The target is an (S)-ureidoglycine aminohydrolase cupin domain-containing protein from Pseudomonadota.

Target sequence, possibly a single domain of the protein: MPALHLLADRCQPTDQYRLPAEKRLEGDPLQSLWLDYEDGSGVFAVGHWHSEVGKWRVNYTEEEYCQILEGVSLVTDDQGHATRLGPGSSFVVPRGFQGTWEVLEPTLKRFVVYEAKGG

Starting nanobody, numbered sequentially along the chain: QVQLQESGGGLVQPGGSLRLSCAASGFTVGNFWMSWVRQAPGEGREWVSSIARYSDTTYYADSVKGRFTIARDNVKNTLYLLMDSLKSDDTAVYYCARTRASQSGYAFFYWGQGTQVTVSS

The predicted pose of the binder on its target:
């Protein structure tokens, strides 16, 4: 019988990593990820993410709902349209989005992701 | 229970080849992003290669492109890393990982015990 899964306060990150060199554009920002919930299939996940200042290329394979909790980031699409994101920003990055993510002030984000199964 | 078991490491001369294997249980390797990472003594974790869930799309660190090939066999539920043209800089413990692709890289949540690869003359 499934129970309600409350998201706990962030403590130890589930993982910390750095960007692959081929995606990196500026800096070498440390990434921290808290995987707070993942369903049995791995298609649906909820968590938190933090990055130091830096800039890198992104290519989304998942649908991602985001809420910025701290910091300032600038996300630019492949047409050059930049969006500034700060505390309280809520947005969706759709699957297939390509562009850049630039962290201007160390950024903390809550996310929900869904990655549809392939054929 | 998710488990990953690496094998196939060993001592090899520069220019040689190895095939690493990673037997998975508790999940189907084709349904998840899978990665190889390596760690040399006294160094941080270095991403090597990934293969996307549900497809044959593969990704490689610049340092191994053209020399390494990631592959999986969904029937045997096994991930492979085919390593050619090995260099002394490839000496490390290699880990198989079930990962999630992130917009900023690959996060690794389950990994095996590792297998040692040593490239020396």
């Amino acid at each position: 019988m499934p129970a309600l899964h409350l998201l706990a306060d962030r403590c130890q990150p589930t993982d910390q990593y750095r960007l692959p060199a081929e995606k990196r554009l500026e800096g070498d920002p440390l990434q921290s990820l808290w995987l707070d919930y993942e369903d049995g299939s791995g298609v649906f996940a909820v968590g938190h993410w933090h990055s130091e200042v830096g800039k890198w290329r992104v290519n989304y394979t998942e649908e991602e709902y985001c809420q910025i909790l701290e910091g300032v980031s600038l996300v630019t699409d492949d047409q050059g349209h930049a969006t500034r994101l700060g505390p309280g920003s809520s947005f969706v990055v759709p699957r297939g989005f390509q562009g850049t993510w630039e962290v201007l002030e160390p950024t903390l984000k809550r996310f929900v992701v869904y990655e549809a199964k392939g054929g | 229970q998710v488990q990953l078991q690496e094998s196939g490491g060993g001592l090899v001369q520069p220019g040689g080849s190895l095939r690493l294997s990673c037997a998975a249980s508790g999940f189907t390797v084709g349904n998840f992003w899978m990665s190889w990472v390596r760690q040399a003594p006294g160094e941080g974790r270095e991403w090597v290669s990934s293969i996307a869930r549900y497809s044959d799309t593969t990704y490689y660190a610049d340092s191994v492109k053209g020399r390494f090939t990631i592959a999986r066999d969904n029937v045997k539920n096994t991930l492979y890393l085919l390593m050619d043209s090995l260099k002394s800089d490839d000496t490390a413990v290699y880990y198989c990982a079930r990962t999630r692709a992130s917009q900023s890289g690959y996060a690794f949540f389950y990994w095996g015990q590792g297998t040692q690869v040593t490239v020396s003359s």

All structures and binding effects described here are computed predictions, and none has been measured.

The first variant carries R53M in the binder's CDR2, and computed binding goes down. In the starting design, R53 forms a salt bridge with target E115, rests against it, and hydrogen bonds to the target backbone at S41 and G42. Methionine has neither the charge nor the side-chain donors for these bonds. That is a likely cause, although the variant cannot be placed reliably on the target. The starting design remains the baseline.

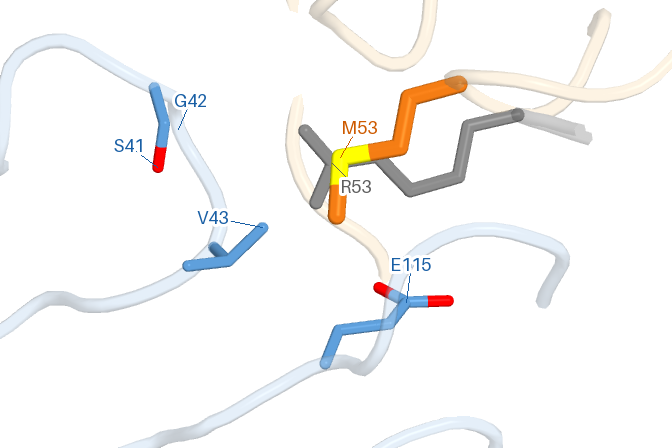
R53M beside target S41, G42, V43 and E115, with the old side chain in gray, the new one in orange and target residues in blue. In every panel, a dashed line is a polar contact in that particular model; some don't hold up in repeat predictions, and the text doesn't count them.

With F109L in CDR3, the modelled interface improves. Binder F109 lies against target T14, L33 and L35, whereas the smaller leucine only grazes T14 and L35. Elsewhere, binder Y54 gains contact with target V43. Reduced local packing does not readily explain the gain, though removing the ring may let the binder settle more comfortably. F109L enters the baseline.

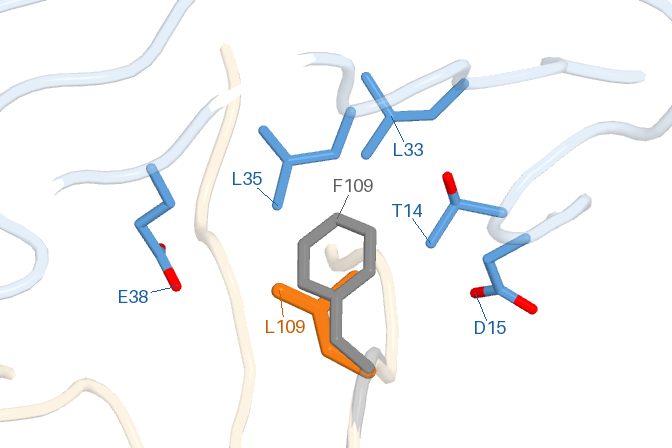
F109L with target T14, D15, L33, L35 and E38.

Q103I, also in CDR3, sends computed binding sharply down. Binder Q103 packs against target V58 and Y60 while its backbone hydrogen bonds to target W56. The isoleucine variant has no dependable bound model, so its contacts are unknown. A nonpolar side chain that branches next to the backbone may fit this part of the loop poorly. The mutation is dropped.

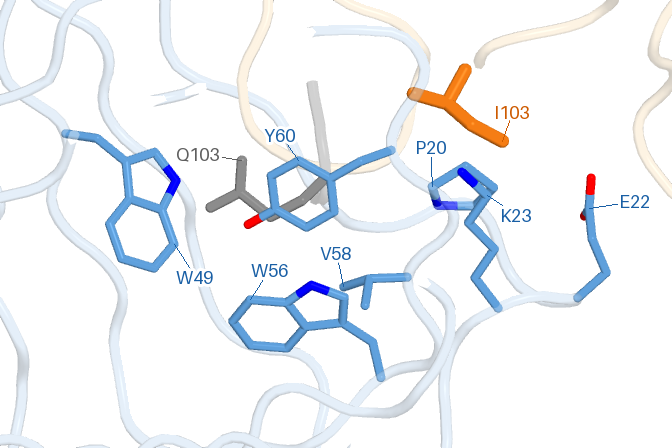
Q103I, with the variant laid onto the earlier design's pose, near target W49, W56, V58 and Y60.

The next variant places proline at the same position, Q103P, and the modelled interface deteriorates. P103 still meets target V58 and Y60, but the backbone hydrogen bond to target W56 disappears, and binder Y54 loses target V43 and A116. Proline restricts the backbone and has no amide hydrogen, so it plausibly disturbs the loop's bonding geometry even while preserving its packing. The baseline is unchanged.

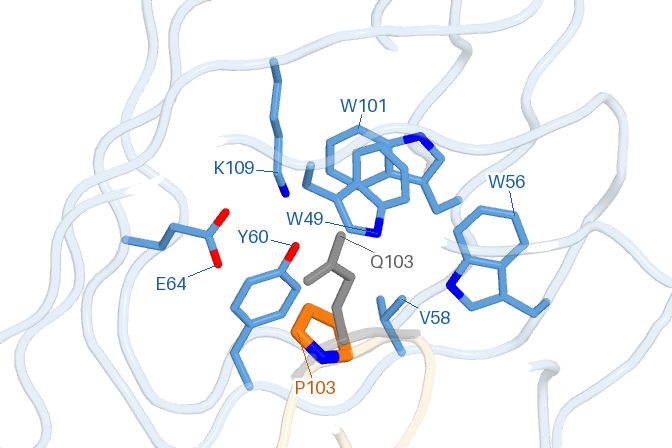
Q103P among target W49, W56, V58, Y60 and W101.

Q103W causes a large drop in computed binding. Of the glutamine's target partners, tryptophan keeps V58 but gives up Y60 and the backbone bond to W56. Its neighbors change too: binder S102 loses its hydrogen bond to target Y17, and binder S104 its bond to target Q31. New contacts, from the S104 backbone to target Y17 and from binder Y106 to target K23, do not compensate. The bulky ring appears to displace the loop, and it is not retained.

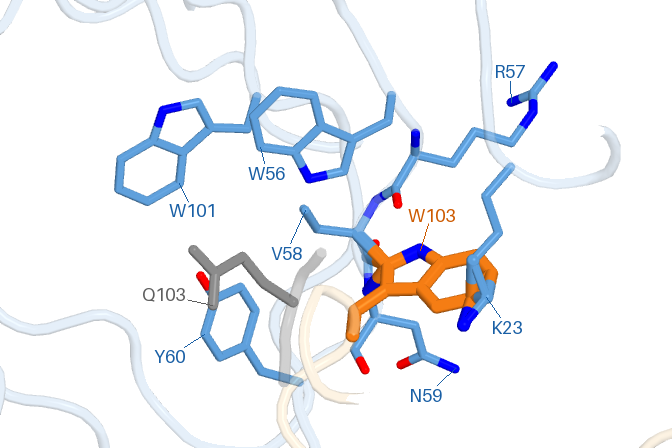
Q103W near target K23, W56, V58 and Y60.

The modelled interface deteriorates with S104T in CDR3. The hydroxyl of binder S104 hydrogen bonds to target Y17, Q31 and W49. Threonine adds packing against Y17 and W49 but bonds only to Y17, and binder S102 loses its own bond to that tyrosine. The extra methyl group probably disturbs a closely fitted polar site, where added packing is a poor substitute for well-aligned hydroxyls. Serine stays.

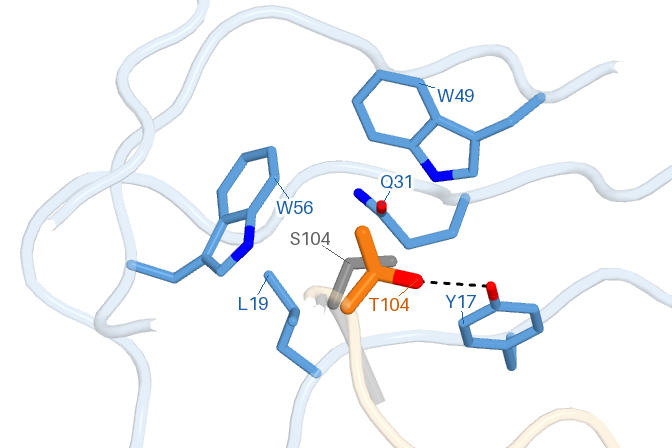
S104T with target Y17, L19, Q31, W49 and W56.

Q103N+F108L changes two CDR3 residues together, and computed binding goes up. The shorter N103 keeps the backbone bond to target W56 and the packing against target Y60, but no longer reaches target V58. Binder L108, like the phenylalanine before it, bonds to target D15 through its backbone. No new contact accounts for the improvement, and neither mutation can be credited alone. Both join F109L in the baseline.

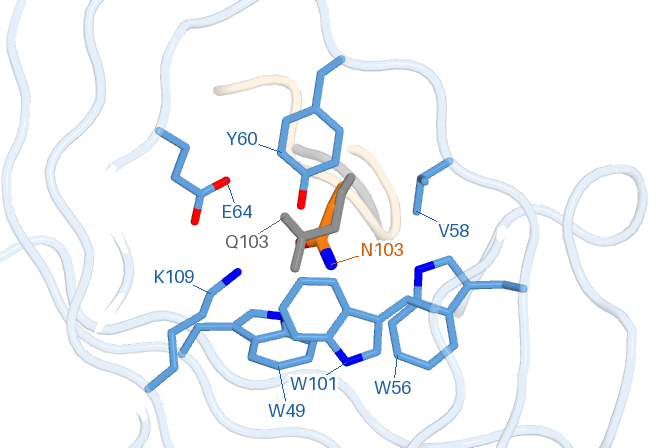
Q103N among target W49, W56, V58, Y60, W101 and K109.

Adding S102T in CDR3 improves the modelled interface. Threonine preserves the serine's hydrogen bond to target Y17 and also packs against that residue. Next to it, binder N103 gains contact with target W49 and a hydrogen bond to target K109. Here the methyl group seems to add useful surface without costing the hydroxyl its partner, and it may help seat the adjacent asparagine. S102T is carried forward.

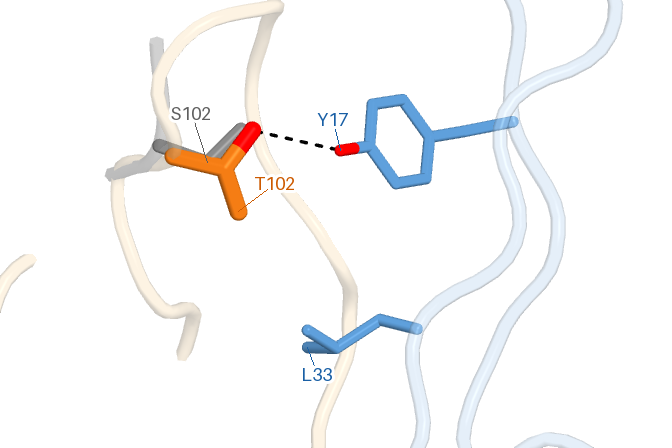
S102T beside target Y17 and L33.

Y54L+L109I, spanning CDR2 and CDR3, leaves computed binding about level. Each new side chain keeps its predecessor's partner: target K117 for binder position 54, and target L35 for binder position 109. Binder R53 loses its salt bridge to target E115 and its bond to target G42, but gains a bond to the E115 backbone, while binder S104 picks up target L19. These changes may offset one another. Neither mutation is adopted.

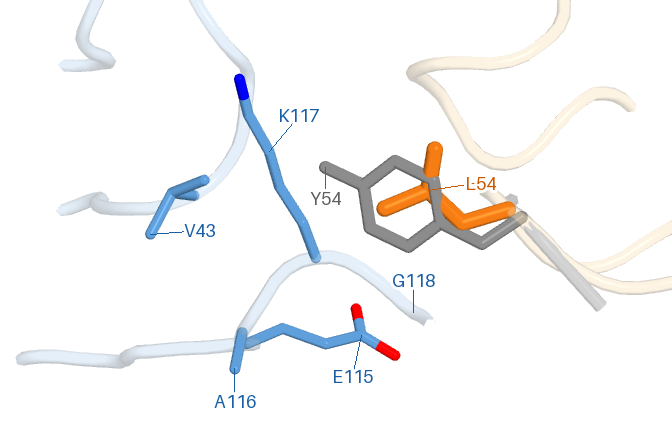
Y54L near target V43, E115, A116, K117 and G118.

Computed binding falls steeply with A107K in CDR3. The small methyl group of binder A107 sits against target Y17 and L33. No trustworthy bound arrangement emerges for the lysine variant, so the explanation rests on the old contacts: a long, charged side chain is probably hard to accommodate in a tight, largely nonpolar spot. The baseline keeps alanine.

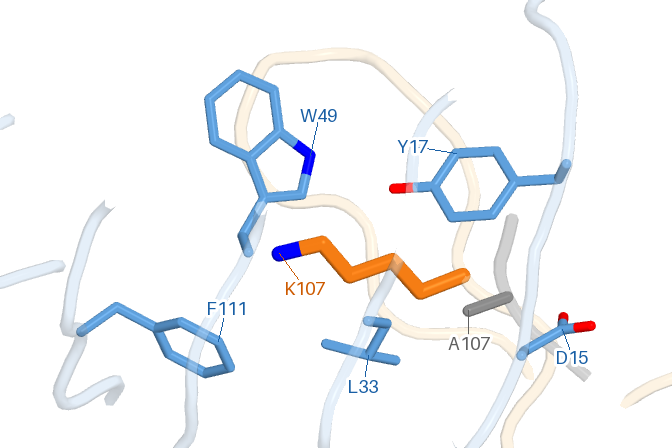
A107K with target D15, Y17, L33, W49 and F111.

In F32N+S104T, which pairs a CDR1 mutation with one in CDR3, the modelled interface deteriorates. Binder F32 covers target S41 and G42, whereas asparagine finds no lasting partner. Binder T104 bonds to target Y17 and Q31 but no longer to W49. Packing is also lost between binder W33 and target T61, binder T102 and target Y17, and binder N103 and target W49. S104T alone is unfavorable on an earlier baseline, so the share due to F32N is uncertain. The pair is discarded.

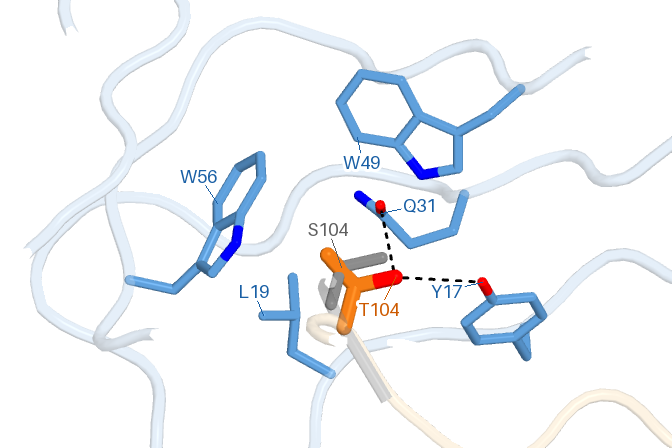
S104T in the paired variant, with target Y17, L19, Q31, W49 and W56.

Y54F makes little difference to computed binding. Without the hydroxyl, this CDR2 ring keeps its contact with target K117 and also lies against target V43 and A116. The hydroxyl therefore seems dispensable, and the broader packing brings no clear advantage. Tyrosine remains in the baseline.

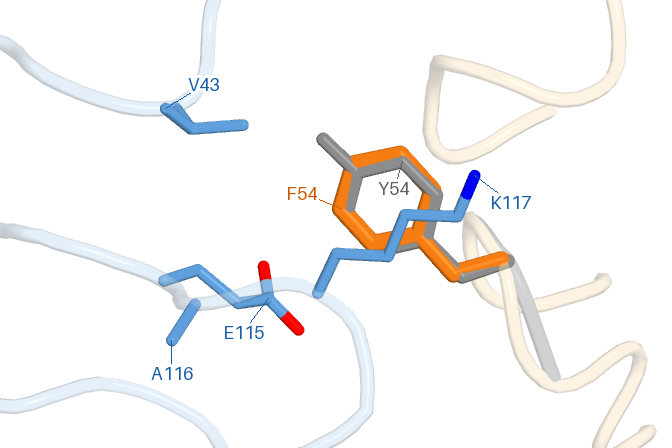
Y54F beside target V43, E115, A116 and K117.

With A107T, the modelled interface deteriorates markedly. Threonine keeps target L33 and gains a hydrogen bond and packing with target D15, but loses the alanine's contact with target Y17. Farther away, binder W47 and Y106 both lose target P20, and binder R100 loses target L35. Together with the lysine result, this suggests that even a modest increase in size or polarity here unsettles the binder's seating. A107 is retained.

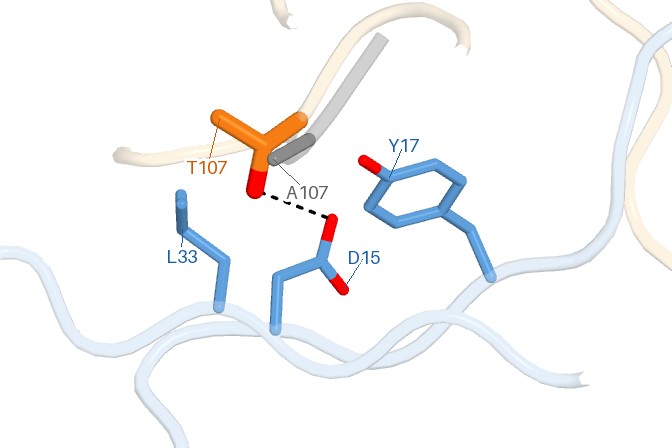
A107T with target D15, Y17 and L33.

N103Y lowers computed binding by a wide margin. In the current baseline, N103 hydrogen bonds to target W49 and K109, nestles against target W49, Y60 and W101, and bonds through its backbone to target W56. Tyrosine retains only the packing with W49, and the neighboring binder T102 comes away from target Y17. As with tryptophan, the large ring probably cannot fit without moving the loop. The variant is set aside.

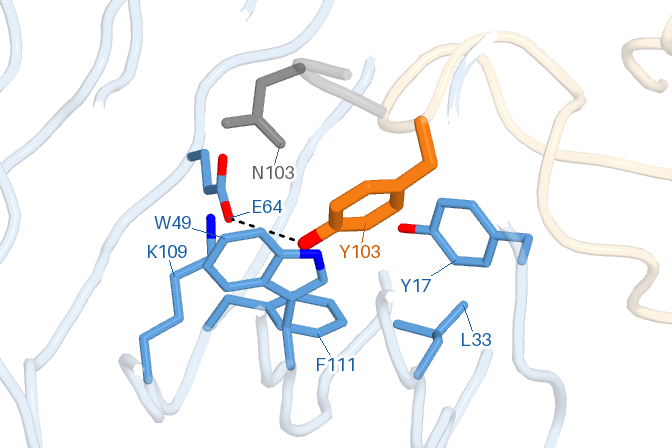
N103Y, with the old binder laid onto the new pose, near target Y17, W49, E64 and K109.

Computed binding also goes far down with L108Y. Leucine and tyrosine make the same backbone hydrogen bond to target D15, and the only other change is an added contact between binder A107 and that aspartate. The contacts do not explain so large a loss. The baseline keeps L108.

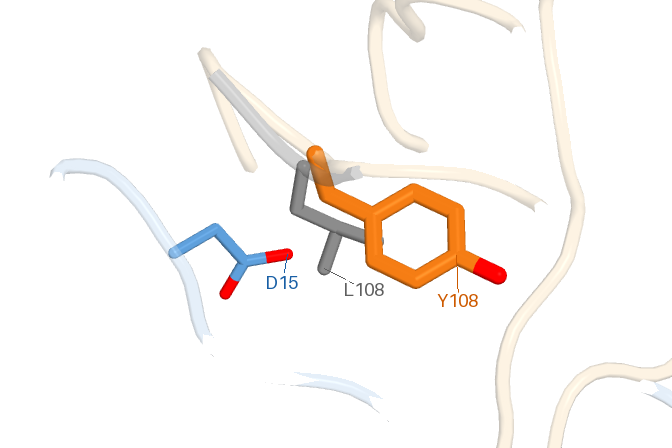
L108Y beside target D15.

S104Q+L108H produces a severe deterioration of the modelled interface. The longer Q104 leaves the serine's site at target Y17, Q31, W49 and W56, and instead engages target K23, V58 and N59. Binder H108 preserves the backbone bond to target D15, while binder T102 and L109 lose their packing with target Y17 and L35, respectively. Loss of the serine's network is a plausible cause, but L108Y shows that position 108 can matter even with its bond intact. Neither mutation is kept.

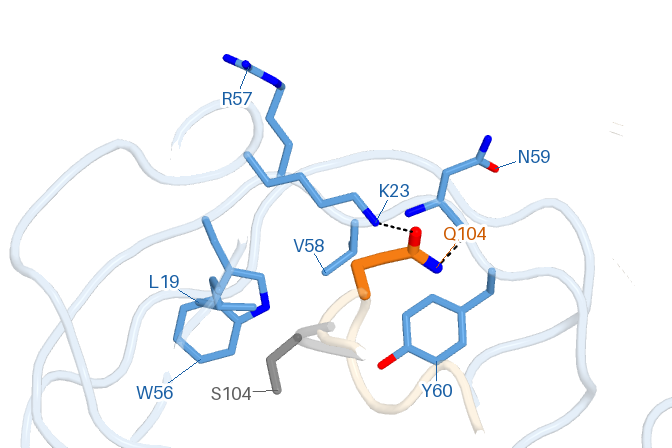
S104Q near target L19, K23, W56, V58 and N59.

R100V in CDR3 brings computed binding down heavily. Binder R100 forms salt bridges with target E38 and E62, hydrogen bonds to the backbone of target G42, and rests against target L35. The valine variant yields no reliable placement. A short, neutral side chain cannot bridge these acidic residues, which suggests that the arginine's reach and charge anchor the loop. R100 stays in the baseline.

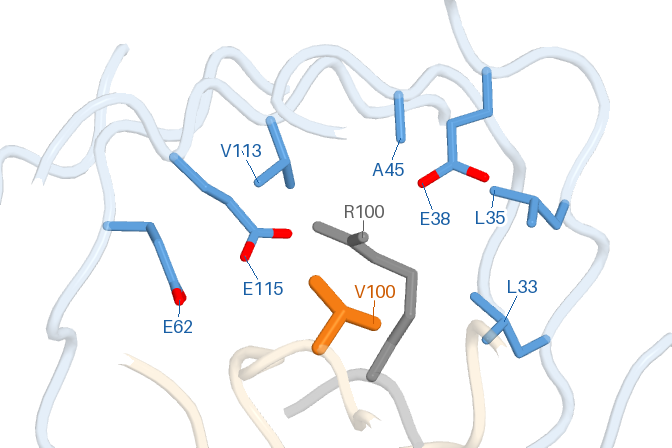
R100V among target L35, E38, E62, V113 and E115.

The modelled interface holds roughly steady with N103H. Histidine keeps the backbone bond to target W56 and the hydrogen bond to target K109, and packs against target W49, W56, V58, Y60 and W101. It lacks the asparagine's bond to W49, and binder T102 stops packing against target Y17. A compact polar ring apparently reproduces much of what asparagine does, unlike the larger aromatics. With no clear gain, N103 remains.

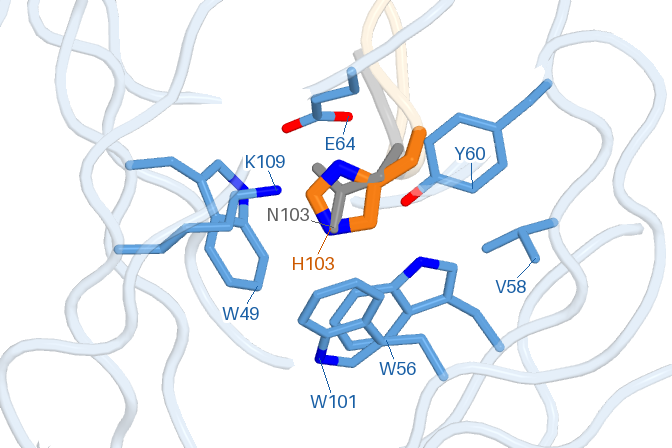
N103H with target W49, W56, V58, Y60, W101 and K109.

With R53I in CDR2, computed binding goes down. Isoleucine still touches target E115 but cannot form the salt bridge to it or the hydrogen bond to the backbone of target G42. Added packing elsewhere, including binder W33 against target E115 and binder R100 against target L33, does not make up the difference. As with methionine, nonpolar surface seems an inadequate replacement for the charged group, and the baseline stands.

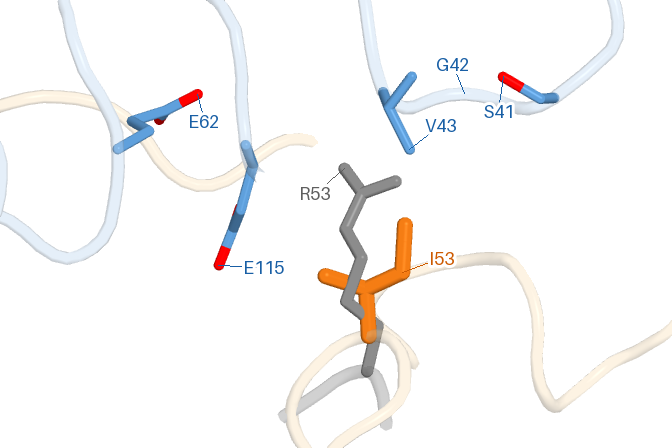
R53I near target S41, G42, V43, E62 and E115.

The best design overall carries S102T+Q103N+F108L+F109L, all in CDR3. Its computed binding is far above that of the starting nanobody, and its interface is predicted with confidence.

Final sequence: QVQLQESGGGLVQPGGSLRLSCAASGFTVGNFWMSWVRQAPGEGREWVSSIARYSDTTYYADSVKGRFTIARDNVKNTLYLLMDSLKSDDTAVYYCARTRATNSGYALLYWGQGTQVTVSS

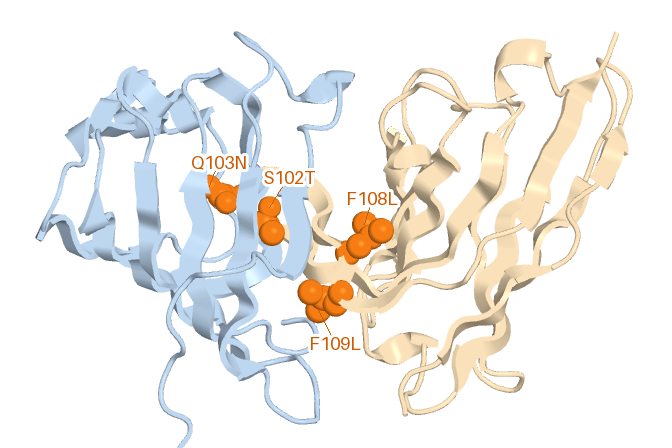
The whole final complex, with the target in pale blue, the binder in pale orange and side chains that differ from the start as orange spheres.

Against this target, the predictions favor a binder that combines charged anchors with a compact, polar CDR3 segment. Arginine is preferred at binder position 100, facing target E38 and E62, and at position 53, facing target E115. Position 102 favors threonine, which both bonds to and packs against target Y17. Position 103 suits asparagine or histidine, which fit among the target's aromatic residues, bond to target K109 and preserve the backbone bond to target W56. Position 104 favors serine for its bonds to target Y17, Q31 and W49, and position 107 favors alanine against target Y17 and L33.

Leucine is preferred to phenylalanine at binder position 109, near target L35. It also serves at position 108, although its benefit there is not separated from that of Q103N. Binder position 54 appears more permissive, with tyrosine, phenylalanine and, in a paired variant, leucine all meeting target K117.

The predictions argue against nonpolar replacements for binder R53 and R100, against isoleucine, proline or large aromatics at 103, against enlarging 104 or 107, and against tyrosine at 108. In the central CDR3 segment, they favor added packing only where the existing hydrogen bonds survive.